# Nanobody mutations against a Pseudomonas carrier domain-containing protein

Target sequence: MNRTDIQLYIHSTIEQQLAAQQSDAPHLDLAQLFNCLERLFGVQLDPDRVLRQVSTINDLSRVIQSMTLPDRASA

Starting nanobody: EVQLVESGGGLVQAGGSLGLSCSASGLTSSILLMGWYRQAPGKQREFVARIFDDSLASYADTVKGRFTISRDNAKNTVYLQMNSLKPEDTAVYYCSSLTLRSRSYWGQGTLVTVSS

In silico complex, binder last:
């Protein structure tokens, strides 16, 4: 899966949480976010480990892409 | 300590334009997204626009086509260009930022008044 598609899914997932929060200060439920991303991409994301490595959408998409590419080696 | 400082508010005639800016300082991690919310008298605060670290933006339906959000990641600054302003756009505009670690921050707000 290419990085742009991964980035779009990450954006969409975050937007869904933020849309539900109405007028309060925006925040992310990281457990829910990472659960959604795990199901979408078929990967395991430990928030504590991931957050030590990433702070941006670009970083997160790279990490997810690397987890979804074992088939590239078989080609 | 994280601080968001808004500027650019003021009085403007309907149909006019106004540019807002907001600078973030004191952050210990990269900002995932920055955005603008607004609160009119007697109403709940509402989302206006947000922009992610990769410059993808989204807007409330009530401002699409009239407002443009942009950011300068090197300066941790977000801008809101407001065109074709209506009296209904009168509100206090709040800058927000959010890091991936779920910390969010608000500015003090800047008043925009659109006269008819």
């Amino acid at each position: 899966m290419n990085r742009t598609d991964i980035q779009l899914y990450i954006h969409s997932t975050i937007e869904q949480q933020l849309a539900a929060q109405q007028s309060d200060a925006p925040h992310l439920d990281l457990a829910q976010l990472f659960n959604c991303l795990e199901r979408l991409f078929g990967v395991q994301l430990d928030p504590d480990r991931v957050l030590r490595q990433v702070s941006t959408i670009n970083d997160l998409s790279r990490v997810i892409q690397s987890m979804t590419l074992p088939d590239r080696a078989s080609a | 300590e994280v601080q968001l400082v808004e500027s650019g508010g003021g009085l403007v005639q309907a149909g006019g334009s106004l540019g807002l800016s907001c600078s973030a300082s004191g952050l210990t991690s990269s900002i995932l997204l920055m955005g603008w919310y607004r609160q009119a008298p007697g109403k709940q605060r509402e989302f206006v626009a947000r922009i992610f670290d990769d410059s993808l933006a989204s807007y409330a339906d009530t401002v699409k086509g009239r407002f443009t959000i942009s950011r300068d990641n090197a300066k941790n600054t977000v801008y809101l260009q407001m065109n074709s302003l209506k009296p209904e756009d009168t509100a206090v505009y709040y800058c927000s930022s959010l890091t991936l670690r779920s910390r969010s921050y608000w500015g003090q707000g800047t008043l925009v008044t659109v006269s008819s």

The site spanned the target's helical H11, I14, E15, L18, L51 and I57, and its loops at S23–L28 and V54–T56. Numbering is sequential along each chain, without an antibody scheme. All structures and binding changes were computed, not measured.

## 1. S30N, R50P, R101L, S102Y

Binder R50 formed a salt bridge with target E15, R101 and S102 hydrogen-bonded to the target backbone at L51 and L28, and S30 grazed target S55 and T56. The variant was predicted to perform far worse than the starting design. It had no reliable pose, plausibly because several polar anchors vanished together.

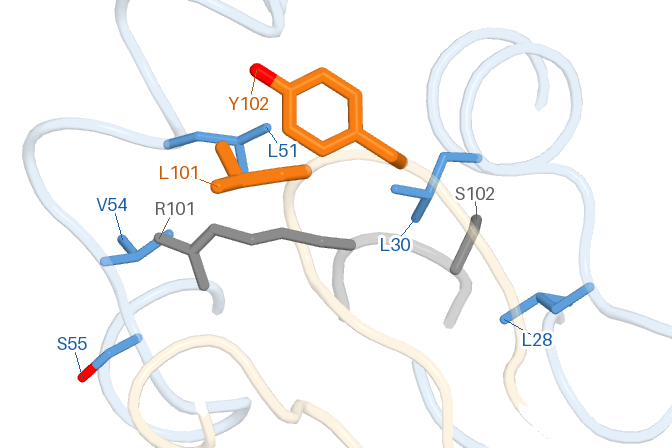
R101L and S102Y near target L28 and L51, with old side chains gray, new ones orange and target residues blue. These views use one predicted model apiece and draw its polar contacts as dashes; some don't hold up in repeat predictions, and the text doesn't count them.

## 2. L33I, D53M, S102Y

Binder L33 brushed target L18, while D53 and S102 bonded to the target backbone at I57 and L28. With these mutations, the modelled grip was worse. I33 remained marginal, and M53 and Y102 found no stable contact, so the lost hydrogen bonds probably mattered.

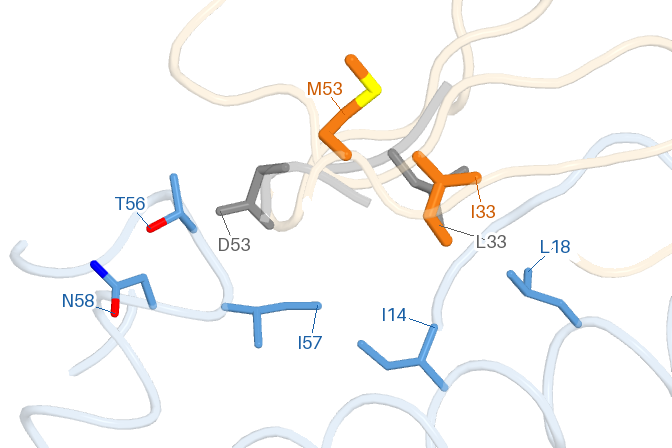
D53M and L33I near target I14, L18 and I57.

## 3. S104I

In CDR3, S104 rested on target P26 and bonded to its backbone. The mutation neither helped nor hurt predicted binding and was not kept. Isoleucine retained the packing without the bond, suggesting that the bond contributed little.

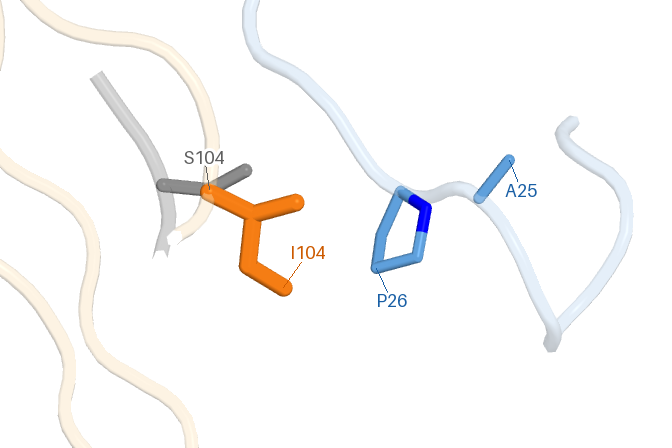
S104I beside target A25 and P26.

## 4. L32Y, R50D, D53R, R101S

Binder L32 and D53 lay against target T56 and I57, R50 paired with target E15, and R101 held target L51. Predicted performance fell far below the current lead's. No dependable pose emerged. An aspartate facing E15 would be repelled, though any of the mutations could have contributed.

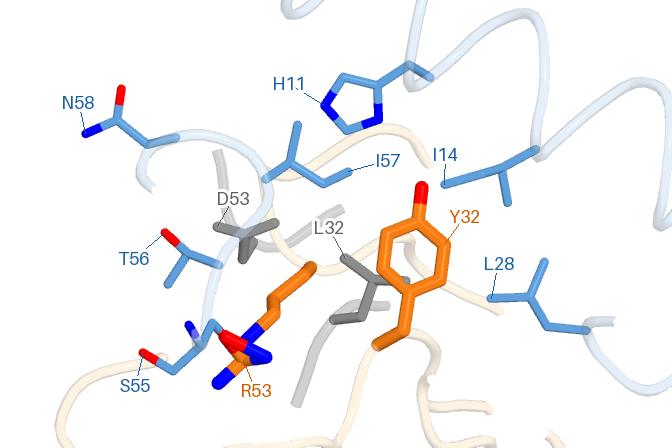
L32Y and D53R near target T56 and I57.

## 5. D53E, S102R, S104G

The original residues bonded to the target backbone at I57, L28 and P26, respectively. The modelled grip was about the same, and the lead stood. E53 added a bond to target N58's backbone, G104 bonded to P26 through its own backbone, and R102 lost contact. Gain and loss may have cancelled.

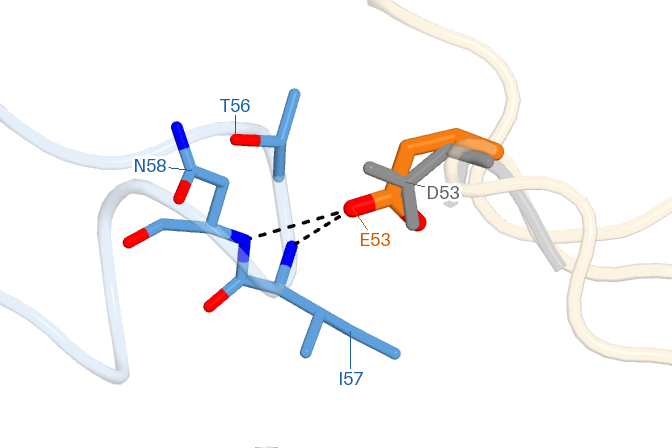
D53E beside target T56, I57 and N58.

## 6. L56F

In CDR2, L56 packed against target H11. The mutation left predicted binding essentially unchanged and was dropped. Phenylalanine met the same histidine, so the ring apparently offered no advantage.

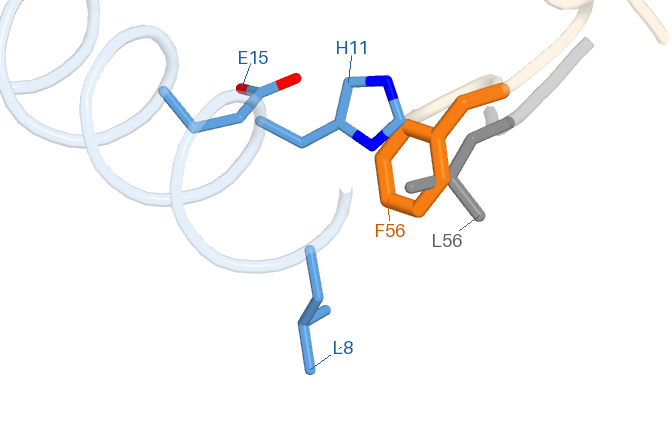
L56F near target L8, H11 and E15.

## 7. F52W, L56R, S102D, S104E

Binder F52 sat among target H11, I14, E15 and I57, L56 touched H11, and the serines bonded to the target's L28 and P26. The variant was predicted to perform worse than the current lead. W52 added a hydrogen bond to E15 and R56 stayed on H11, but D102 disengaged and E104 shifted to target H27. The CDR3 losses may have outweighed the gain.

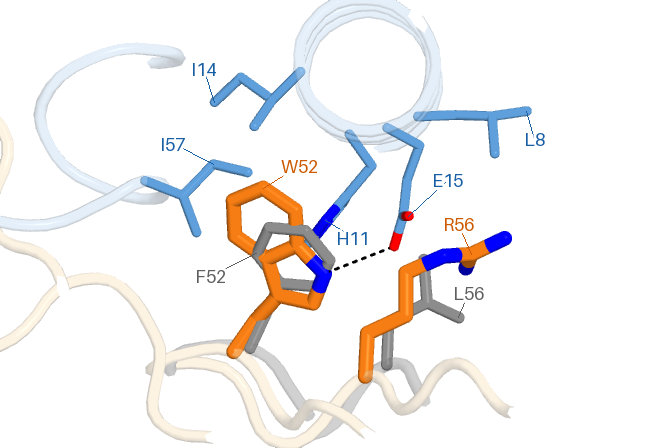
F52W and L56R near target H11, I14 and E15.

## 8. F52Y

F52 packed against target H11, I14, E15 and I57 without hydrogen bonding. With F52Y, the binder was predicted to grip better, and it became the current lead. Tyrosine kept that packing and bonded to E15. Its hydroxyl probably explains the gain, which came despite binder S104 losing its bond to target P26.

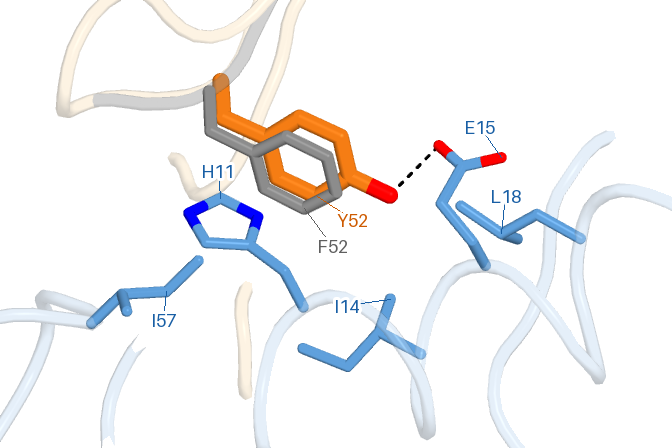
F52Y among target H11, I14, E15 and I57.

## 9. Y52K, D54Q, S58H, R101F

Binder Y52 and D54 bonded to target E15 and H11, S58 barely reached E15, and R101 held target L51. These mutations badly hurt predicted binding. No trustworthy pose remained, perhaps because both the central ring and a CDR3 anchor were gone.

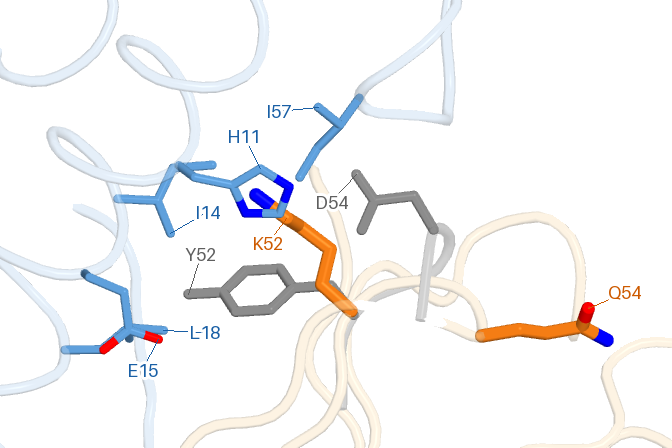
Y52K and D54Q overlaid on the lead's pose, near target H11 and E15.

## 10. Y52W, L56E, L100N, S102I

Binder Y52 and L56 shared target H11, L100 covered target L51, V54 and S55, and S102 bonded to target L28. Modelled performance was far below the current lead's. The pose was unresolved. Tryptophan had fitted in step 7, so suspicion falls more on the others, such as polar N100 replacing a hydrophobic contact.

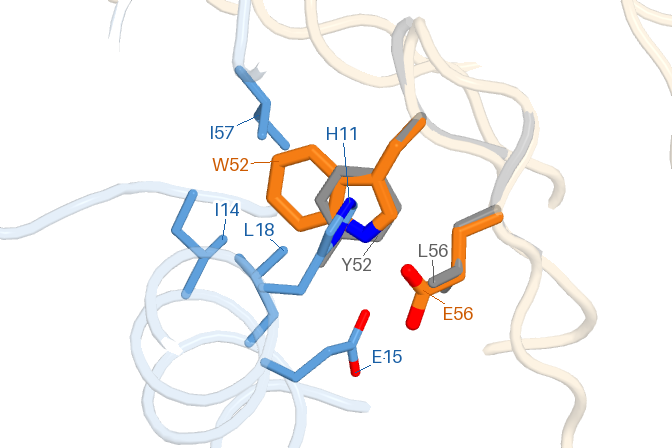
Y52W and L56E overlaid on the lead's pose, near target H11 and E15.

## 11. S30R, L33F, L56R, S102N

Binder S30 and L33 only skimmed target S55 and L18, L56 touched target H11, and S102 bonded to target L28. The predicted grip improved, and all four mutations were carried forward. R30 packed on the target's S55, F33 on L18 and P26, and R56 on L8 and H11. N102 kept the backbone bond and added target H27. Larger side chains seemingly widened the interface, though none could be credited alone.

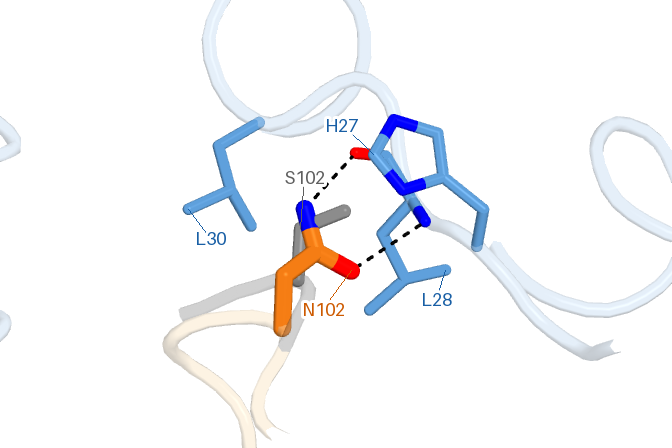
S102N beside target H27, L28 and L30.

## 12. Y52R

Y52 bonded to target E15 and packed on target H11, I14 and I57. The mutation severely hurt predicted binding. No credible pose survived. Although arginine could pair with E15, its flexible, charged side chain was evidently a poor substitute for a ring against the isoleucines.

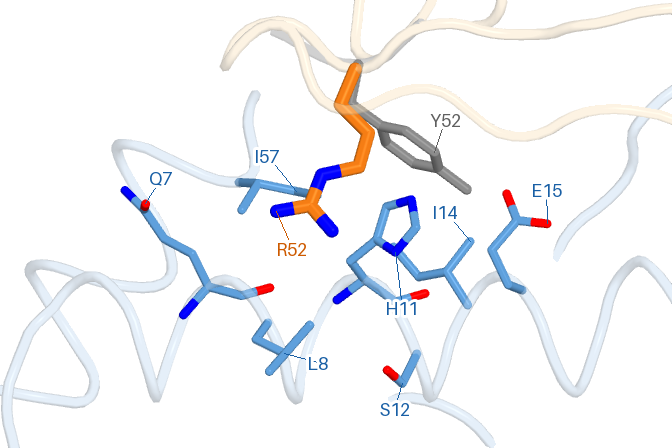
Y52R overlaid on the lead's pose, near target H11, I14, E15 and I57.

## 13. Y52V, D53Y, A57D

Binder Y52 occupied the target's H11–E15 patch, D53 bonded to target T56, I57 and N58, and A57 grazed H11. The variant was predicted to perform far worse than the current lead. The pose shifted: V52 touched only E15, Y53 moved to H11, and D57 had no lasting contact. Losing both the ring and the aspartate's bonds probably unseated CDR2.

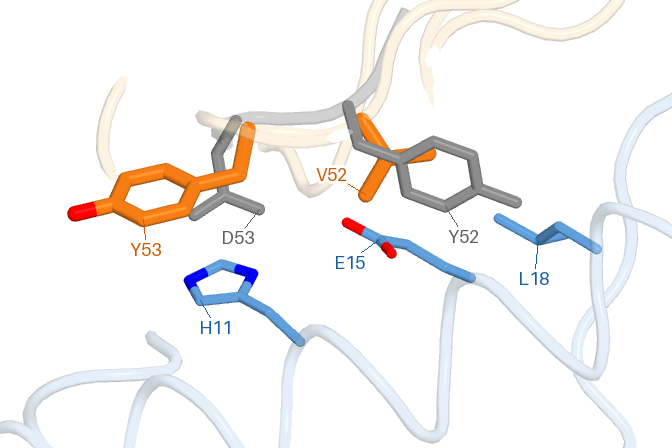
Y52V and D53Y near target H11, E15 and L18, with the old binder overlaid on the new pose.

## 14. D54E, A57V, L100K

Binder D54 and A57 had only glancing contacts, whereas L100 packed on target L51 and S55. The modelled grip was far worse. No convincing pose was found. Placing lysine's charge against a leucine is a plausible cause, though it was not isolated.

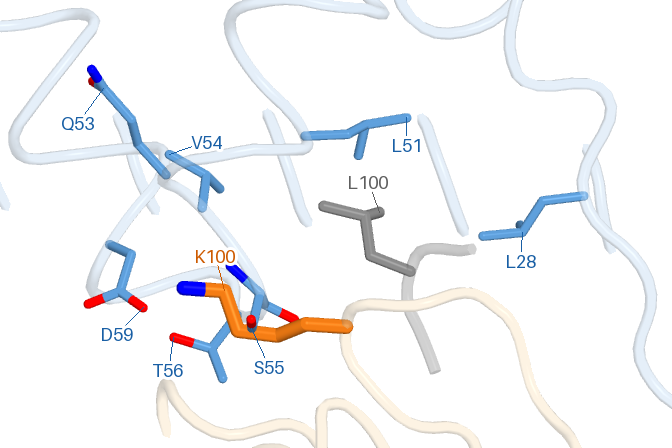
L100K overlaid on the lead's pose, near target L51, V54 and S55.

## 15. L32I, D53N, D54T

Binder L32 packed on target T56 and I57, D53 bonded along target T56–N58, and D54 brushed target Q7 and I57. The mutations hurt predicted binding. I32 kept only I57 and N53 lost the bonds, although T54 gained one to target H11. The backbone NH groups here may prefer a carboxylate to an amide.

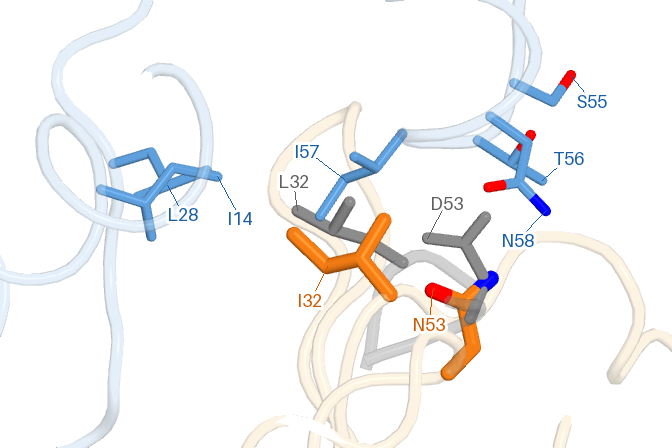
L32I and D53N near target T56, I57 and N58.

## 16. M34V, S58A, R103E

Binder S58 bonded to target E15, while M34 and R103 had no consistent target contact. The variant was predicted to outperform the current lead and replaced it. A58 gave up the bond, V34 and E103 stayed off the target, and binder L32 gained target I14. These contacts do not clearly explain the improvement.

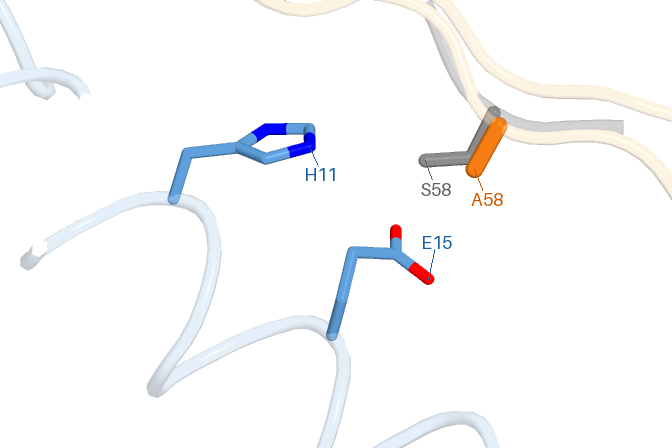
S58A near target H11 and E15.

## 17. F33L, Y52W, A57I, N102D

Binder F33 spanned target L18 and P26, Y52 bonded to target E15, A57 skimmed target H11, and N102 held target H27 and L28. The predicted grip was worse. W52 matched tyrosine's contacts and D102 added some, but I57 made none, L33 barely reached L18, and binder R30 and L32 lost contacts. Weaker CDR1 packing was a likely cause.

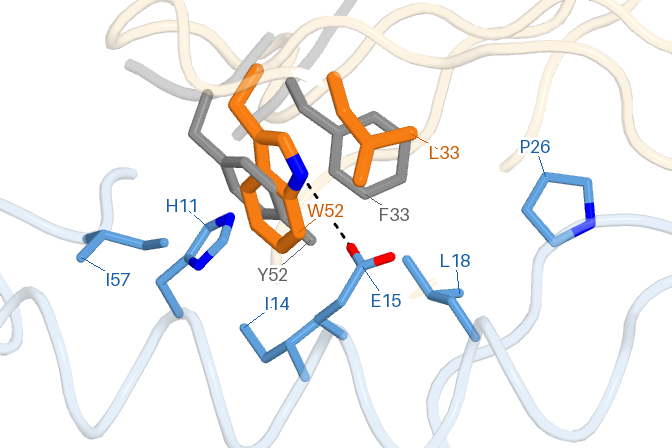
Y52W and F33L near target E15, L18 and P26.

## 18. F33L, L100T, R101S

Binder F33 covered target L18 and P26, L100 packed on target L51 and S55, and R101 bonded to target L51, V54 and S55. The mutations greatly hurt predicted binding. The pose became uncertain. F33L had left a pose intact in step 17, which points toward the shortened CDR3 side chains.

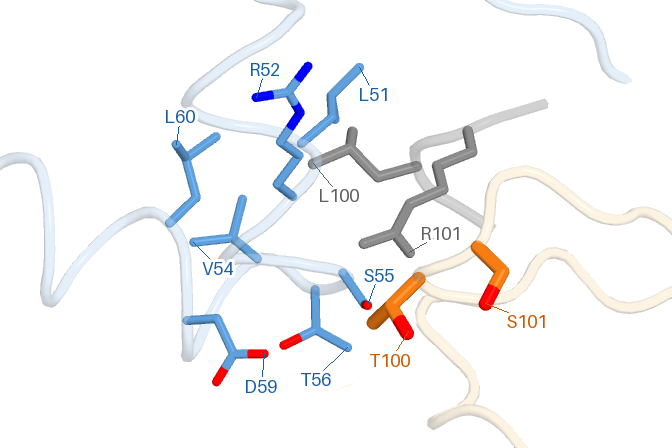
L100T and R101S overlaid on the lead's pose, near target L51, V54 and S55.

## The best design

The lead from step 16 was best overall, with far better predicted binding than the start and a confidently modelled interface. It carried S30R, L33F, M34V, F52Y, L56R, S58A, S102N and R103E.

Final nanobody: EVQLVESGGGLVQAGGSLGLSCSASGLTSRILFVGWYRQAPGKQREFVARIYDDSRAAYADTVKGRFTISRDNAKNTVYLQMNSLKPEDTAVYYCSSLTLRNESYWGQGTLVTVSS

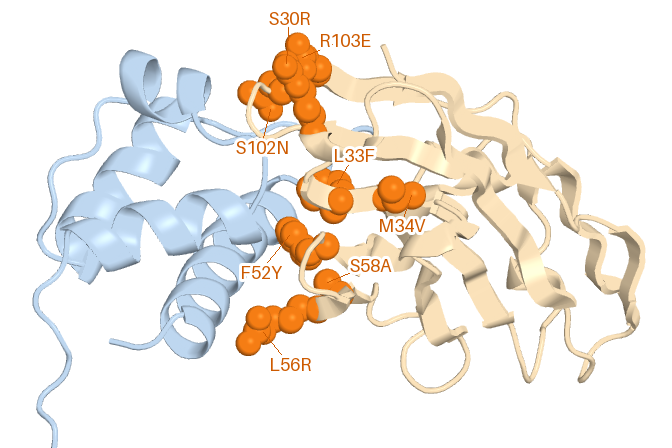
The final complex, with the target pale blue, the binder pale orange and mutated side chains as orange spheres.

## What the target wants

The predictions favored an aromatic residue at binder position 52, with tyrosine best supported, packing on target H11, I14 and I57 while bonding to E15. Beside it, they favored R50 for the salt bridge to E15 and an acidic residue at 53 for the target's I57–N58 backbone.

In CDR3, they favored hydrophobic L100 and hydrogen-bonding R101 against target L51–S55. Every variant that changed R50, L100 or R101 lost its pose, though always alongside other mutations. L32, F33, R30, R56 and N102 filled out the interface, the last four supported only as a group.

Positions 56 and 104 tolerated some substitution. The predictions argued against non-aromatic residues at 52, loss of the acid at 53, and polar or charged replacements at 100.